The target is a RelE/ParE family toxin from a type II toxin-antitoxin system of Enterobacterales: MFELLYHPEAAEEVEDLPGALRGKMARLLDQLEQRGNGLRYPLTRPVRDSLFELRASGSDIARTLFVFQKGKRIYILRCFVKKGDKTPPPEIELALKRLEDMTHG

The starting binder is an antibody Fv: VH: QVQLVQSGAEVKKPGASVKVSCKASGYTFRTSSINWVRQAPGQGLEWMGWIIPIFGNADYAQKVQGRVTMTADTSTSTAYMDLRSLRSDDTAVYYCARMGGVEHEAALDVWGQGTTVTVSS VL: DIVMTQTPLSLSVTPGQPASISCKSSQSLLFDDGTTSLYWYLQKPGQPPQLLIYEASNRVSGVPDRFSGSGSGTDFTLKISRVEAEDVGIYYCMQSANIPITFGQGTKVEIK

Predicted starting complex, target first:
Amino acid sequence: MFELLYHPEAAEEVEDLPGALRGKMARLLDQLEQRGNGLRYPLTRPVRDSLFELRASGSDIARTLFVFQKGKRIYILRCFVKKGDKTPPPEIELALKRLEDMTHG
Amino acid sequence: QVQLVQSGAEVKKPGASVKVSCKASGYTFRTSSINWVRQAPGQGLEWMGWIIPIFGNADYAQKVQGRVTMTADTSTSTAYMDLRSLRSDDTAVYYCARMGGVEHEAALDVWGQGTTVTVSS
Amino acid sequence: DIVMTQTPLSLSVTPGQPASISCKSSQSLLFDDGTTSLYWYLQKPGQPPQLLIYEASNRVSGVPDRFSGSGSGTDFTLKISRVEAEDVGIYYCMQSANIPITFGQGTKVEIK
């Protein structure tokens, strides 16, 4: 079982997802907590740098960006609703900034 | 300007260990995974594993699990791959590669020049 | 693990003629947002692999337009419209939809 470490703003972003997407994302986050790196395609994928993406699909698509750490810990860094087919560079940059905030203070 | 520069060729006997270095420049090393890929003579590419430098955590391919340790030193922007209990079928060129720049997604988009490791009795 | 299967394993091509390389994955590489974690590499003799095509169909900057990638799901193709001497080497497809990352066996392209 893995420990999910939320950036405070990422936690709020998950809570603020619209109805059905919020429920789907919560179930995926539960699966990620239980299985960690055992949760695989199509529910997770590597994106770039060290980031992974957790995917909740419906009429819109919600994404959660996360990173694995030692000791069965996972940093949850950004959650958003995506309109395009790629995770936009600003979303990646924000996730990496939040990772720095959580690891250096 | 993104560059990965590896240590030089090694010749080893069976049972020994080898440690290959991969020095990165021109990008943010600490938050980008470094992958290790090897290629035996006349053979295809085989992924060995990867490391996340900021945390020092790694995942290894099952074939080398238990014999390999991947580490990173963020102060020198250098990744290391240590392969132990060498066998003759570990003879290969060993590459480091980073995962994805801004536009290349989860590709291995920049590769080191390769390090030849020869294991012979 | 996702198995990547390339055909043919070897091509001998008359200069200026087309070449086509197939790559098949053991499971779909298509995500529900339309993205595909399929990549093509060329390894020229004595060199490390170099990325040619990302996300199945996008040429890396500087790659000649005679190279094109296509396909989706499990079936992918790399085409070279007119093979030149500098195109000699081994071509690999790669998936990064799952860890472990896996490659096709390689297709050696030679000039006849």

Binder residues carry the prefix HC (heavy chain) or LC (light chain), and residues without a prefix belong to the target. Numbering is sequential along each chain and follows no antibody scheme. Every structure and outcome here is computed, and nothing rests on a binding measurement.

The site centres on the strand from T44 to R48 and its flanking loops. CDR-H1 and CDR-H3 make backbone hydrogen bonds along V47 to S50. CDR-H2 covers a largely hydrophobic patch that includes V67, F68, Y75 and L99. The light chain holds Y41 and faces a basic cluster of R45, R55, R63 and K82.

Each mutant is built on and compared with the reference, the best design so far, which is initially the starting binder.

## Mutant 1: LC D32L

LC D32L, in CDR-L1, ranks lower than the reference. The aspartate forms a salt bridge with R55 and a hydrogen bond with S57, and leucine can form neither. The mutant cannot be placed reliably on the target, so the loss of these polar contacts is an inferred cause.

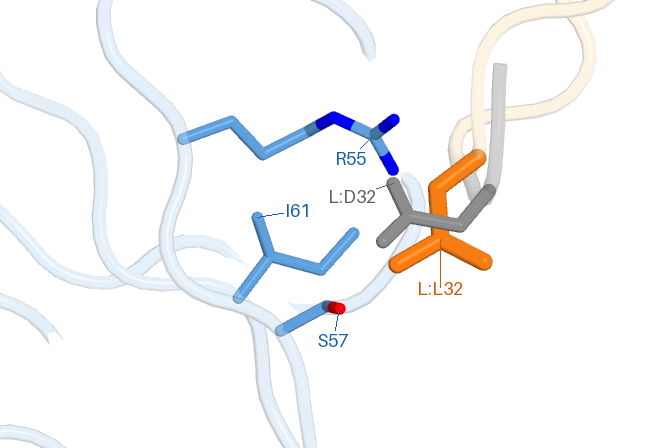
LC D32L is shown with the old side chain in gray, the new one in orange, and target residues R55, S57 and I61 in blue. The close-ups each come from a single predicted structure, whose polar contacts are dashed; a bond that most other predictions lack is treated as absent in the text.

## Mutant 2: HC M99I and LC F31E

HC M99I in CDR-H3 with LC F31E in CDR-L1 scores about level with the reference, which stays. HC I99 keeps the backbone hydrogen bond to D49 and adds packing there. LC F31 lies against Y41, R45 and R55, whereas the glutamate touches and hydrogen bonds to Y41 and pairs with R55. Meanwhile LC D33 loses its own salt bridge to R55, so gains and losses may cancel.

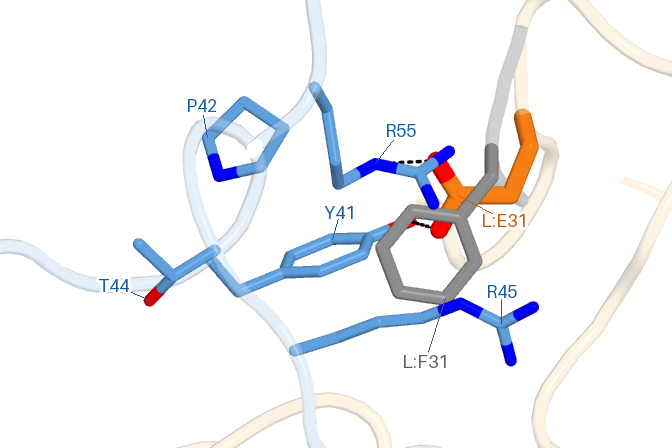
LC F31E is shown with target residues Y41, P42, T44, R45 and R55.

## Mutant 3: LC N98W

With LC N98W in CDR-L3, predicted binding is far weaker. The asparagine rests against Y41 and hydrogen bonds to its backbone. Tryptophan is probably too bulky to reproduce this close polar fit, though there is no dependable model of the mutant complex.

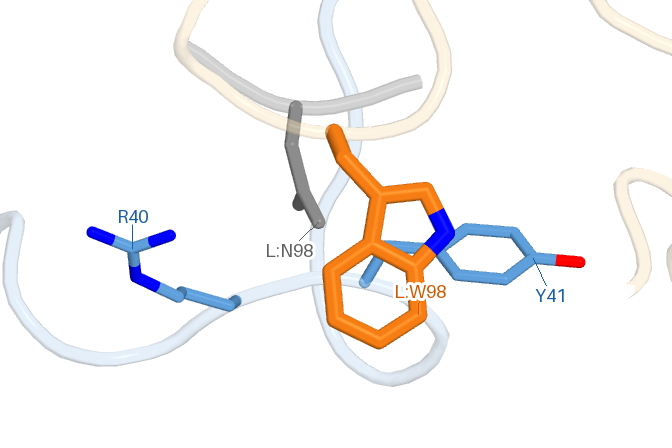
LC N98W is shown beside target residues R40 and Y41.

## Mutant 4: LC S96R

LC S96R, also in CDR-L3, scores far below the reference. The serine only grazes P46, so there is little contact to lose, and the arginine's placement is uncertain. A long, positive side chain may be hard to accommodate near a strand that already carries R45 and R48.

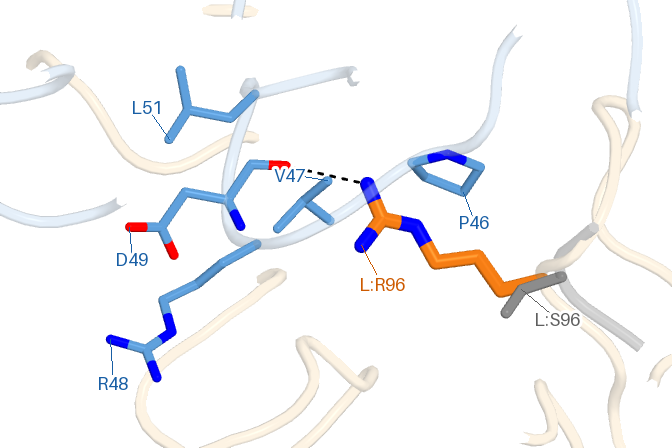
LC S96R is shown with target residues P46, V47, R48, D49 and L51.

## Mutant 5: HC G101Y and HC A106L

Together, HC G101Y and HC A106L are predicted to impair binding severely. In the reference CDR-H3, HC G101 brushes R48, while HC A106 sits against P46 and shares a backbone hydrogen bond with V47. Larger side chains plausibly prevent this close approach, but the mutant's pose is unresolved and neither replacement can be singled out.

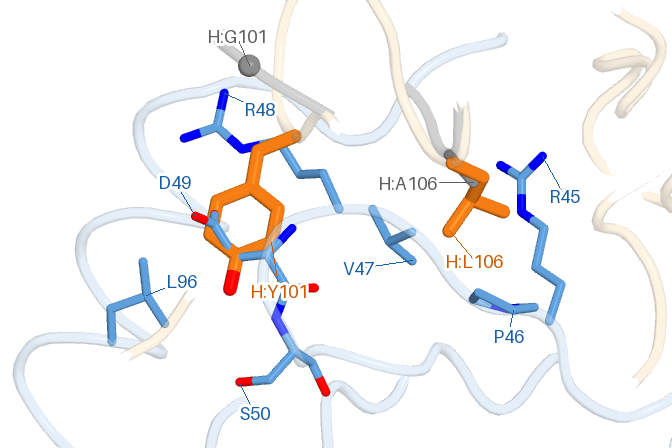
HC G101Y and HC A106L are laid onto the earlier design's pose, near target residues R45 to S50.

## Mutant 6: LC F31E

LC F31E alone leaves the ranking essentially unchanged and is not kept. As in mutant 2, glutamate gains a hydrogen bond to Y41 and a salt bridge with R55, while LC L30 and LC D33 lose their respective bonds to those residues. A new salt bridge may add little when it takes over a neighbour's partner.

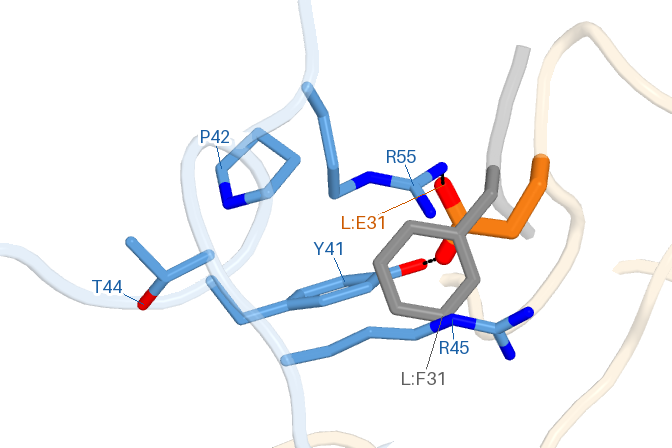
LC F31E is shown among target residues Y41, P42, T44, R45 and R55.

## Mutant 7: HC R30H and HC N57H

The pair HC R30H and HC N57H is inferior by the score. HC R30 in CDR-H1 forms a salt bridge with E100. HC N57 in CDR-H2 hydrogen bonds to the F68 backbone and touches Q69 and K70. Histidine is shorter than arginine, mostly neutral, and bulkier than asparagine, so either site could suffer. The modelled complex is too uncertain to say which.

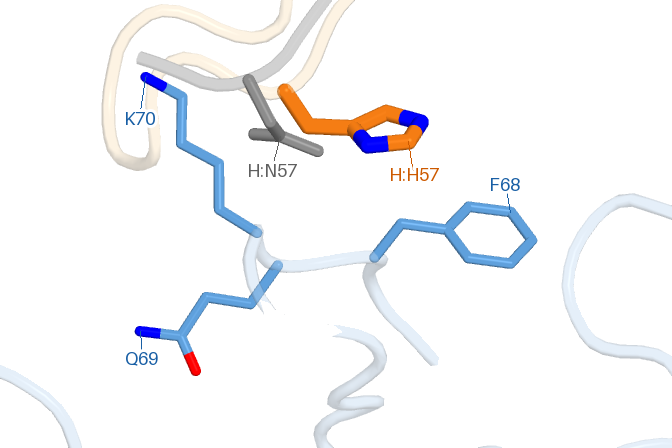
HC N57H is shown with target residues F68, Q69 and K70.

## Mutant 8: HC G100S and HC A106I

HC G100S with HC A106I ranks far lower. The glycine lightly touches R48 and D49, and the alanine lies against P46 and the V47 backbone. No trustworthy pose emerges. Like mutant 5, this suggests that CDR-H3 has little spare room, although enlarging HC A106 is not separated from replacing a glycine.

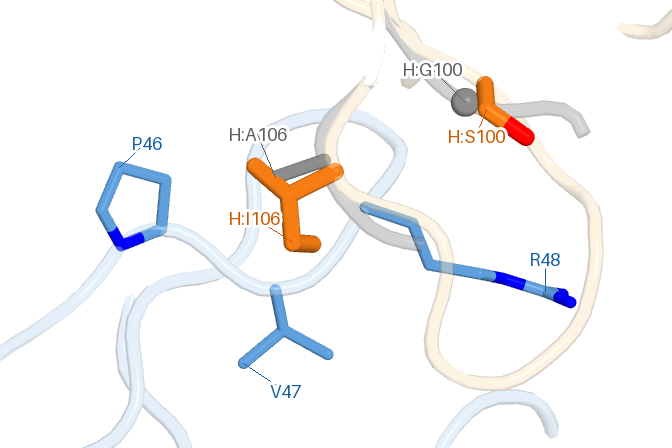
HC A106I and HC G100S are laid onto the earlier design's pose beside target residues P46, V47 and R48.

## Mutant 9: HC F55Y and LC L30D

Combining HC F55Y and LC L30D makes predicted binding much weaker. HC F55 nestles among V67, F68, Q69, Y75, L99 and T103, and the LC L30 backbone hydrogen bonds to Y41. Burying a hydroxyl could be costly, or a new charge could disturb CDR-L1. Without a reliable structure, both explanations remain open.

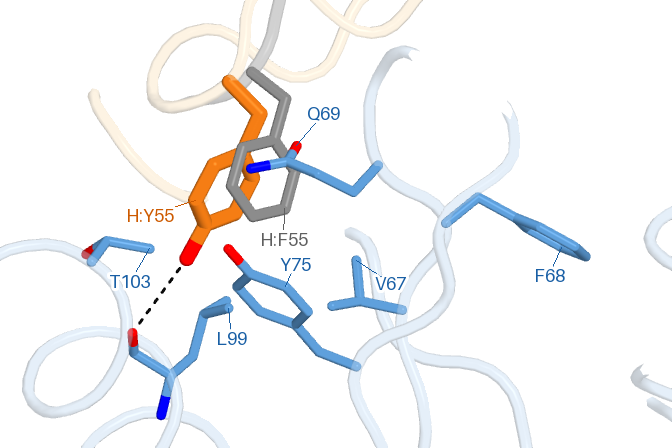
HC F55Y is shown with target residues V67, F68, Q69, Y75, L99 and T103.

## Mutant 10: HC M99I and LC F31Y

HC M99I with LC F31Y ranks about the same, so the reference stands. Tyrosine preserves the ring's contacts with Y41, R45 and R55 and also reaches P42. HC I99 trades the backbone bond to D49 for packing, and HC V102 loses its backbone bond to R48. These changes may offset one another.

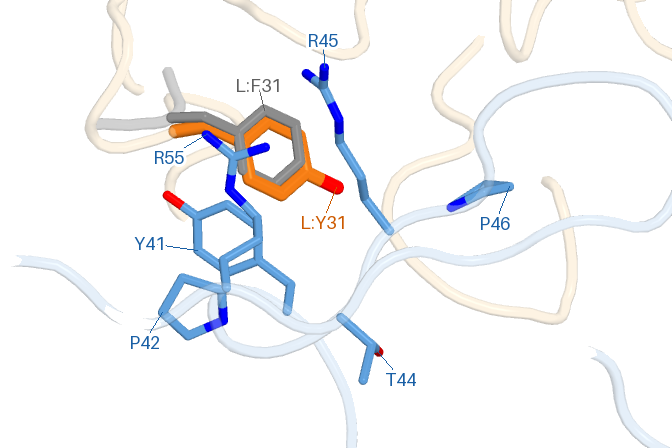
LC F31Y is shown with target residues including Y41, P42, R45 and R55.

## Mutant 11: LC T35I

LC T35I, in CDR-L1, scores above the reference and is carried forward. Threonine hydrogen bonds to R45 and touches D85, whereas isoleucine simply packs against R45. HC E105 gains a salt bridge with R45, although the backbone bonds from HC V102 to R48 and LC S28 to Y41 disappear. R45 may be better served by a nonpolar neighbour plus an acidic partner than by a hydroxyl.

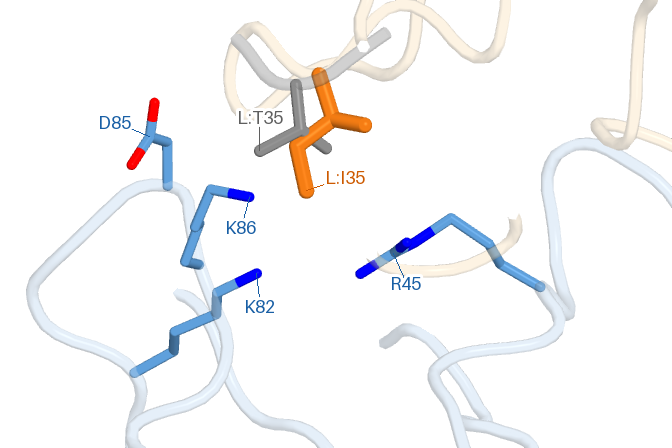
LC T35I is shown with target residues R45, K82, D85 and K86.

## Mutant 12: HC G56D and LC S96L

HC G56D and LC S96L together are predicted to improve binding, and both enter the reference. In CDR-H2, HC G56 had only a glancing contact with K70. The aspartate hydrogen bonds to it through the binder's backbone and brings a complementary charge nearby. LC L96 packs against P46, which serine scarcely reached.

Elsewhere HC H104 gains contact with P89, while HC S33 and HC A106 lose backbone bonds to D49 and V47. Either replacement could account for the gain.

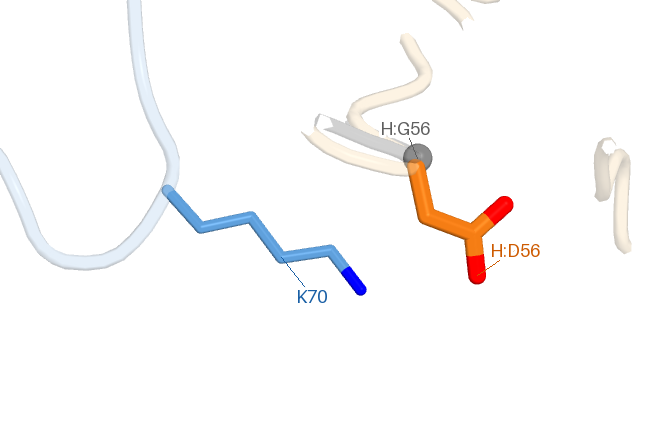
HC G56D is shown beside target residue K70.

## Mutant 13: HC S32G and HC E105V

HC S32G in CDR-H1 with HC E105V in CDR-H3 scores on a par with the reference and is not adopted. Glycine gives up the serine's hydrogen bond and packing with D49. Valine gives up the R45 salt bridge and only skims V47. HC A106 regains its backbone bond to V47, which may compensate, but the result cautions against crediting that salt bridge for mutant 11.

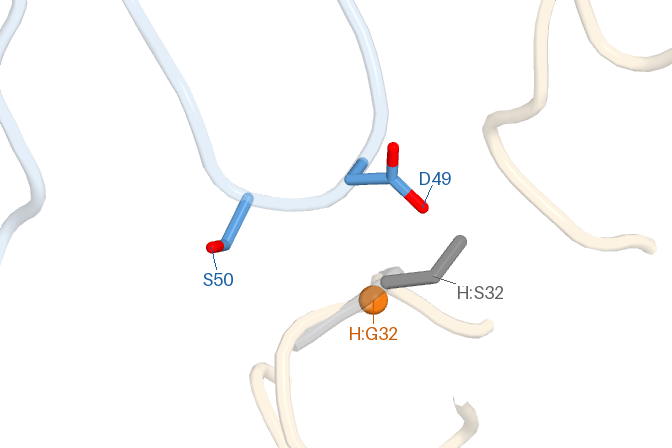
HC S32G is shown with target residues D49 and S50.

## Mutant 14: HC P53V and LC F31Y

The mutant carrying HC P53V and LC F31Y is superior by the score and becomes the reference. Neither proline nor valine at HC 53 makes lasting contact with the target. LC Y31 touches Y41, P42, R45 and R55, just as phenylalanine did. LC A97 gains packing with Y41, while some contacts with D49 are lost.

These contacts do not explain the gain. Since LC F31Y was part of a neutral pair in mutant 10, a change in CDR-H2 shape is possible, but unproven.

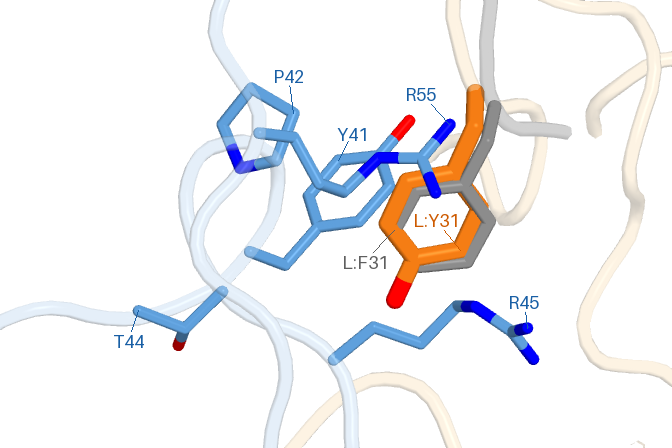
LC F31Y is shown with target residues Y41, P42, T44, R45 and R55.

## Mutant 15: HC M99L and LC L96S

Predicted binding holds steady with HC M99L and the reversion LC L96S, and neither is kept. The HC 99 backbone still bonds to D49. In this background, leucine and serine at LC 96 both merely brush P46. The leucine therefore seems dispensable here, unless HC M99L masks its loss.

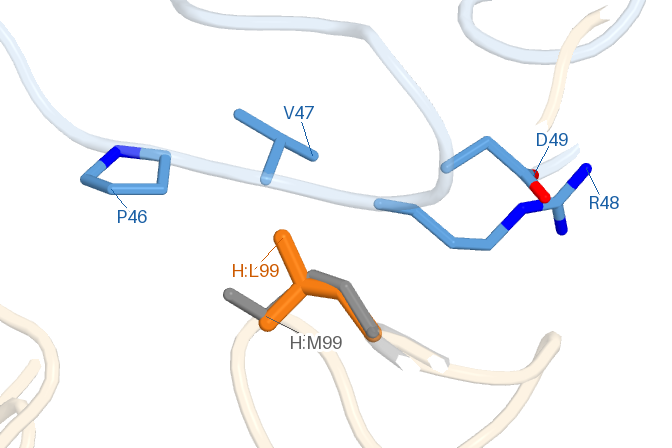
HC M99L is shown with target residues P46, V47, R48 and D49.

## Mutant 16: HC I54N and HC F55W

HC I54N with HC F55W scores far below the reference. Asparagine loses the isoleucine's packing against L99 and T103. Tryptophan retains F68 and Q69 but no longer reaches V67, Y75, L99 or T103. The neighbouring hydrogen bonds from HC D56 to K70 and HC N57 to F68 also vanish. Added polarity, added bulk or both appear to unseat CDR-H2 from its patch.

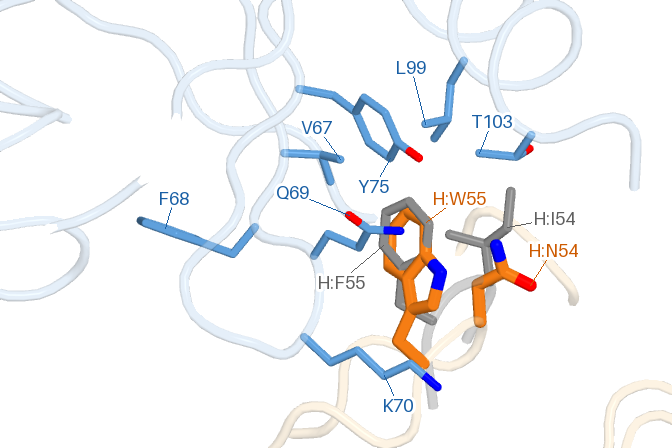
HC F55W and HC I54N are shown with target residues V67 to K70, Y75, L99 and T103.

## Mutant 17: HC M99E and HC H104Q

HC M99E with HC H104Q, both in CDR-H3, ranks lower. HC E99 keeps the backbone bond to D49 but puts an acid near an acid. HC H104 hydrogen bonds to the T87 backbone and lies against T87, P88, P89 and I92, whereas glutamine touches only P89 and I92. Charge repulsion and the lost ring contacts are both plausible causes.

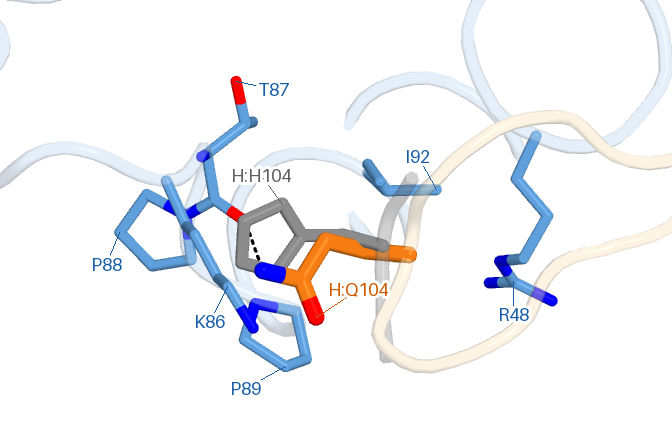
HC H104Q is shown with target residues R48, K86 to P89 and I92.

## The final design

The best design is mutant 14, which carries HC P53V, HC G56D, LC F31Y, LC T35I and LC S96L. It ranks far higher than the start, and its interface is predicted with confidence.

Its sequence is: VH: QVQLVQSGAEVKKPGASVKVSCKASGYTFRTSSINWVRQAPGQGLEWMGWIIVIFDNADYAQKVQGRVTMTADTSTSTAYMDLRSLRSDDTAVYYCARMGGVEHEAALDVWGQGTTVTVSS VL: DIVMTQTPLSLSVTPGQPASISCKSSQSLLYDDGITSLYWYLQKPGQPPQLLIYEASNRVSGVPDRFSGSGSGTDFTLKISRVEAEDVGIYYCMQLANIPITFGQGTKVEIK

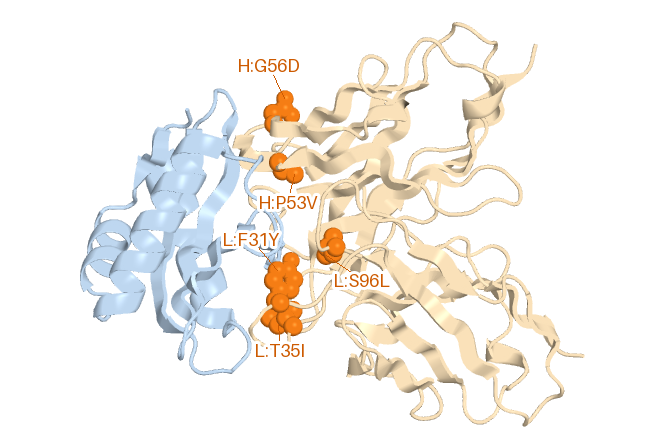
The final complex is shown with the target in pale blue, the binder in pale orange, and side chains that differ from the start as orange spheres.

## What this target wants

On the patch around V67, Y75 and L99, the predictions favor the hydrophobic pair HC I54 and HC F55, with HC D56 and HC N57 hydrogen bonding at its edge and HC R30 pairing with E100. Along the central strand, they favor keeping HC G100, HC G101 and HC A106 small, while HC H104 lays its ring against T87 to P89. HC 99 bonds through its backbone and accepts methionine, isoleucine or leucine. Most of this evidence comes from paired replacements, so it is firmer for regions than for single positions.

At the basic cluster, the predictions favor the acids LC D32 and LC D33 alongside nonpolar packing from LC I35. Around Y41, they favor the compact, polar LC N98, while LC 31 tolerates either an aromatic ring or glutamate.

The changes to avoid are those that accompany weaker predicted binding: extra bulk where CDR-H3 meets the strand, larger or more polar residues at HC 54 and HC 55, leucine at LC 32, arginine at LC 96 and tryptophan at LC 98.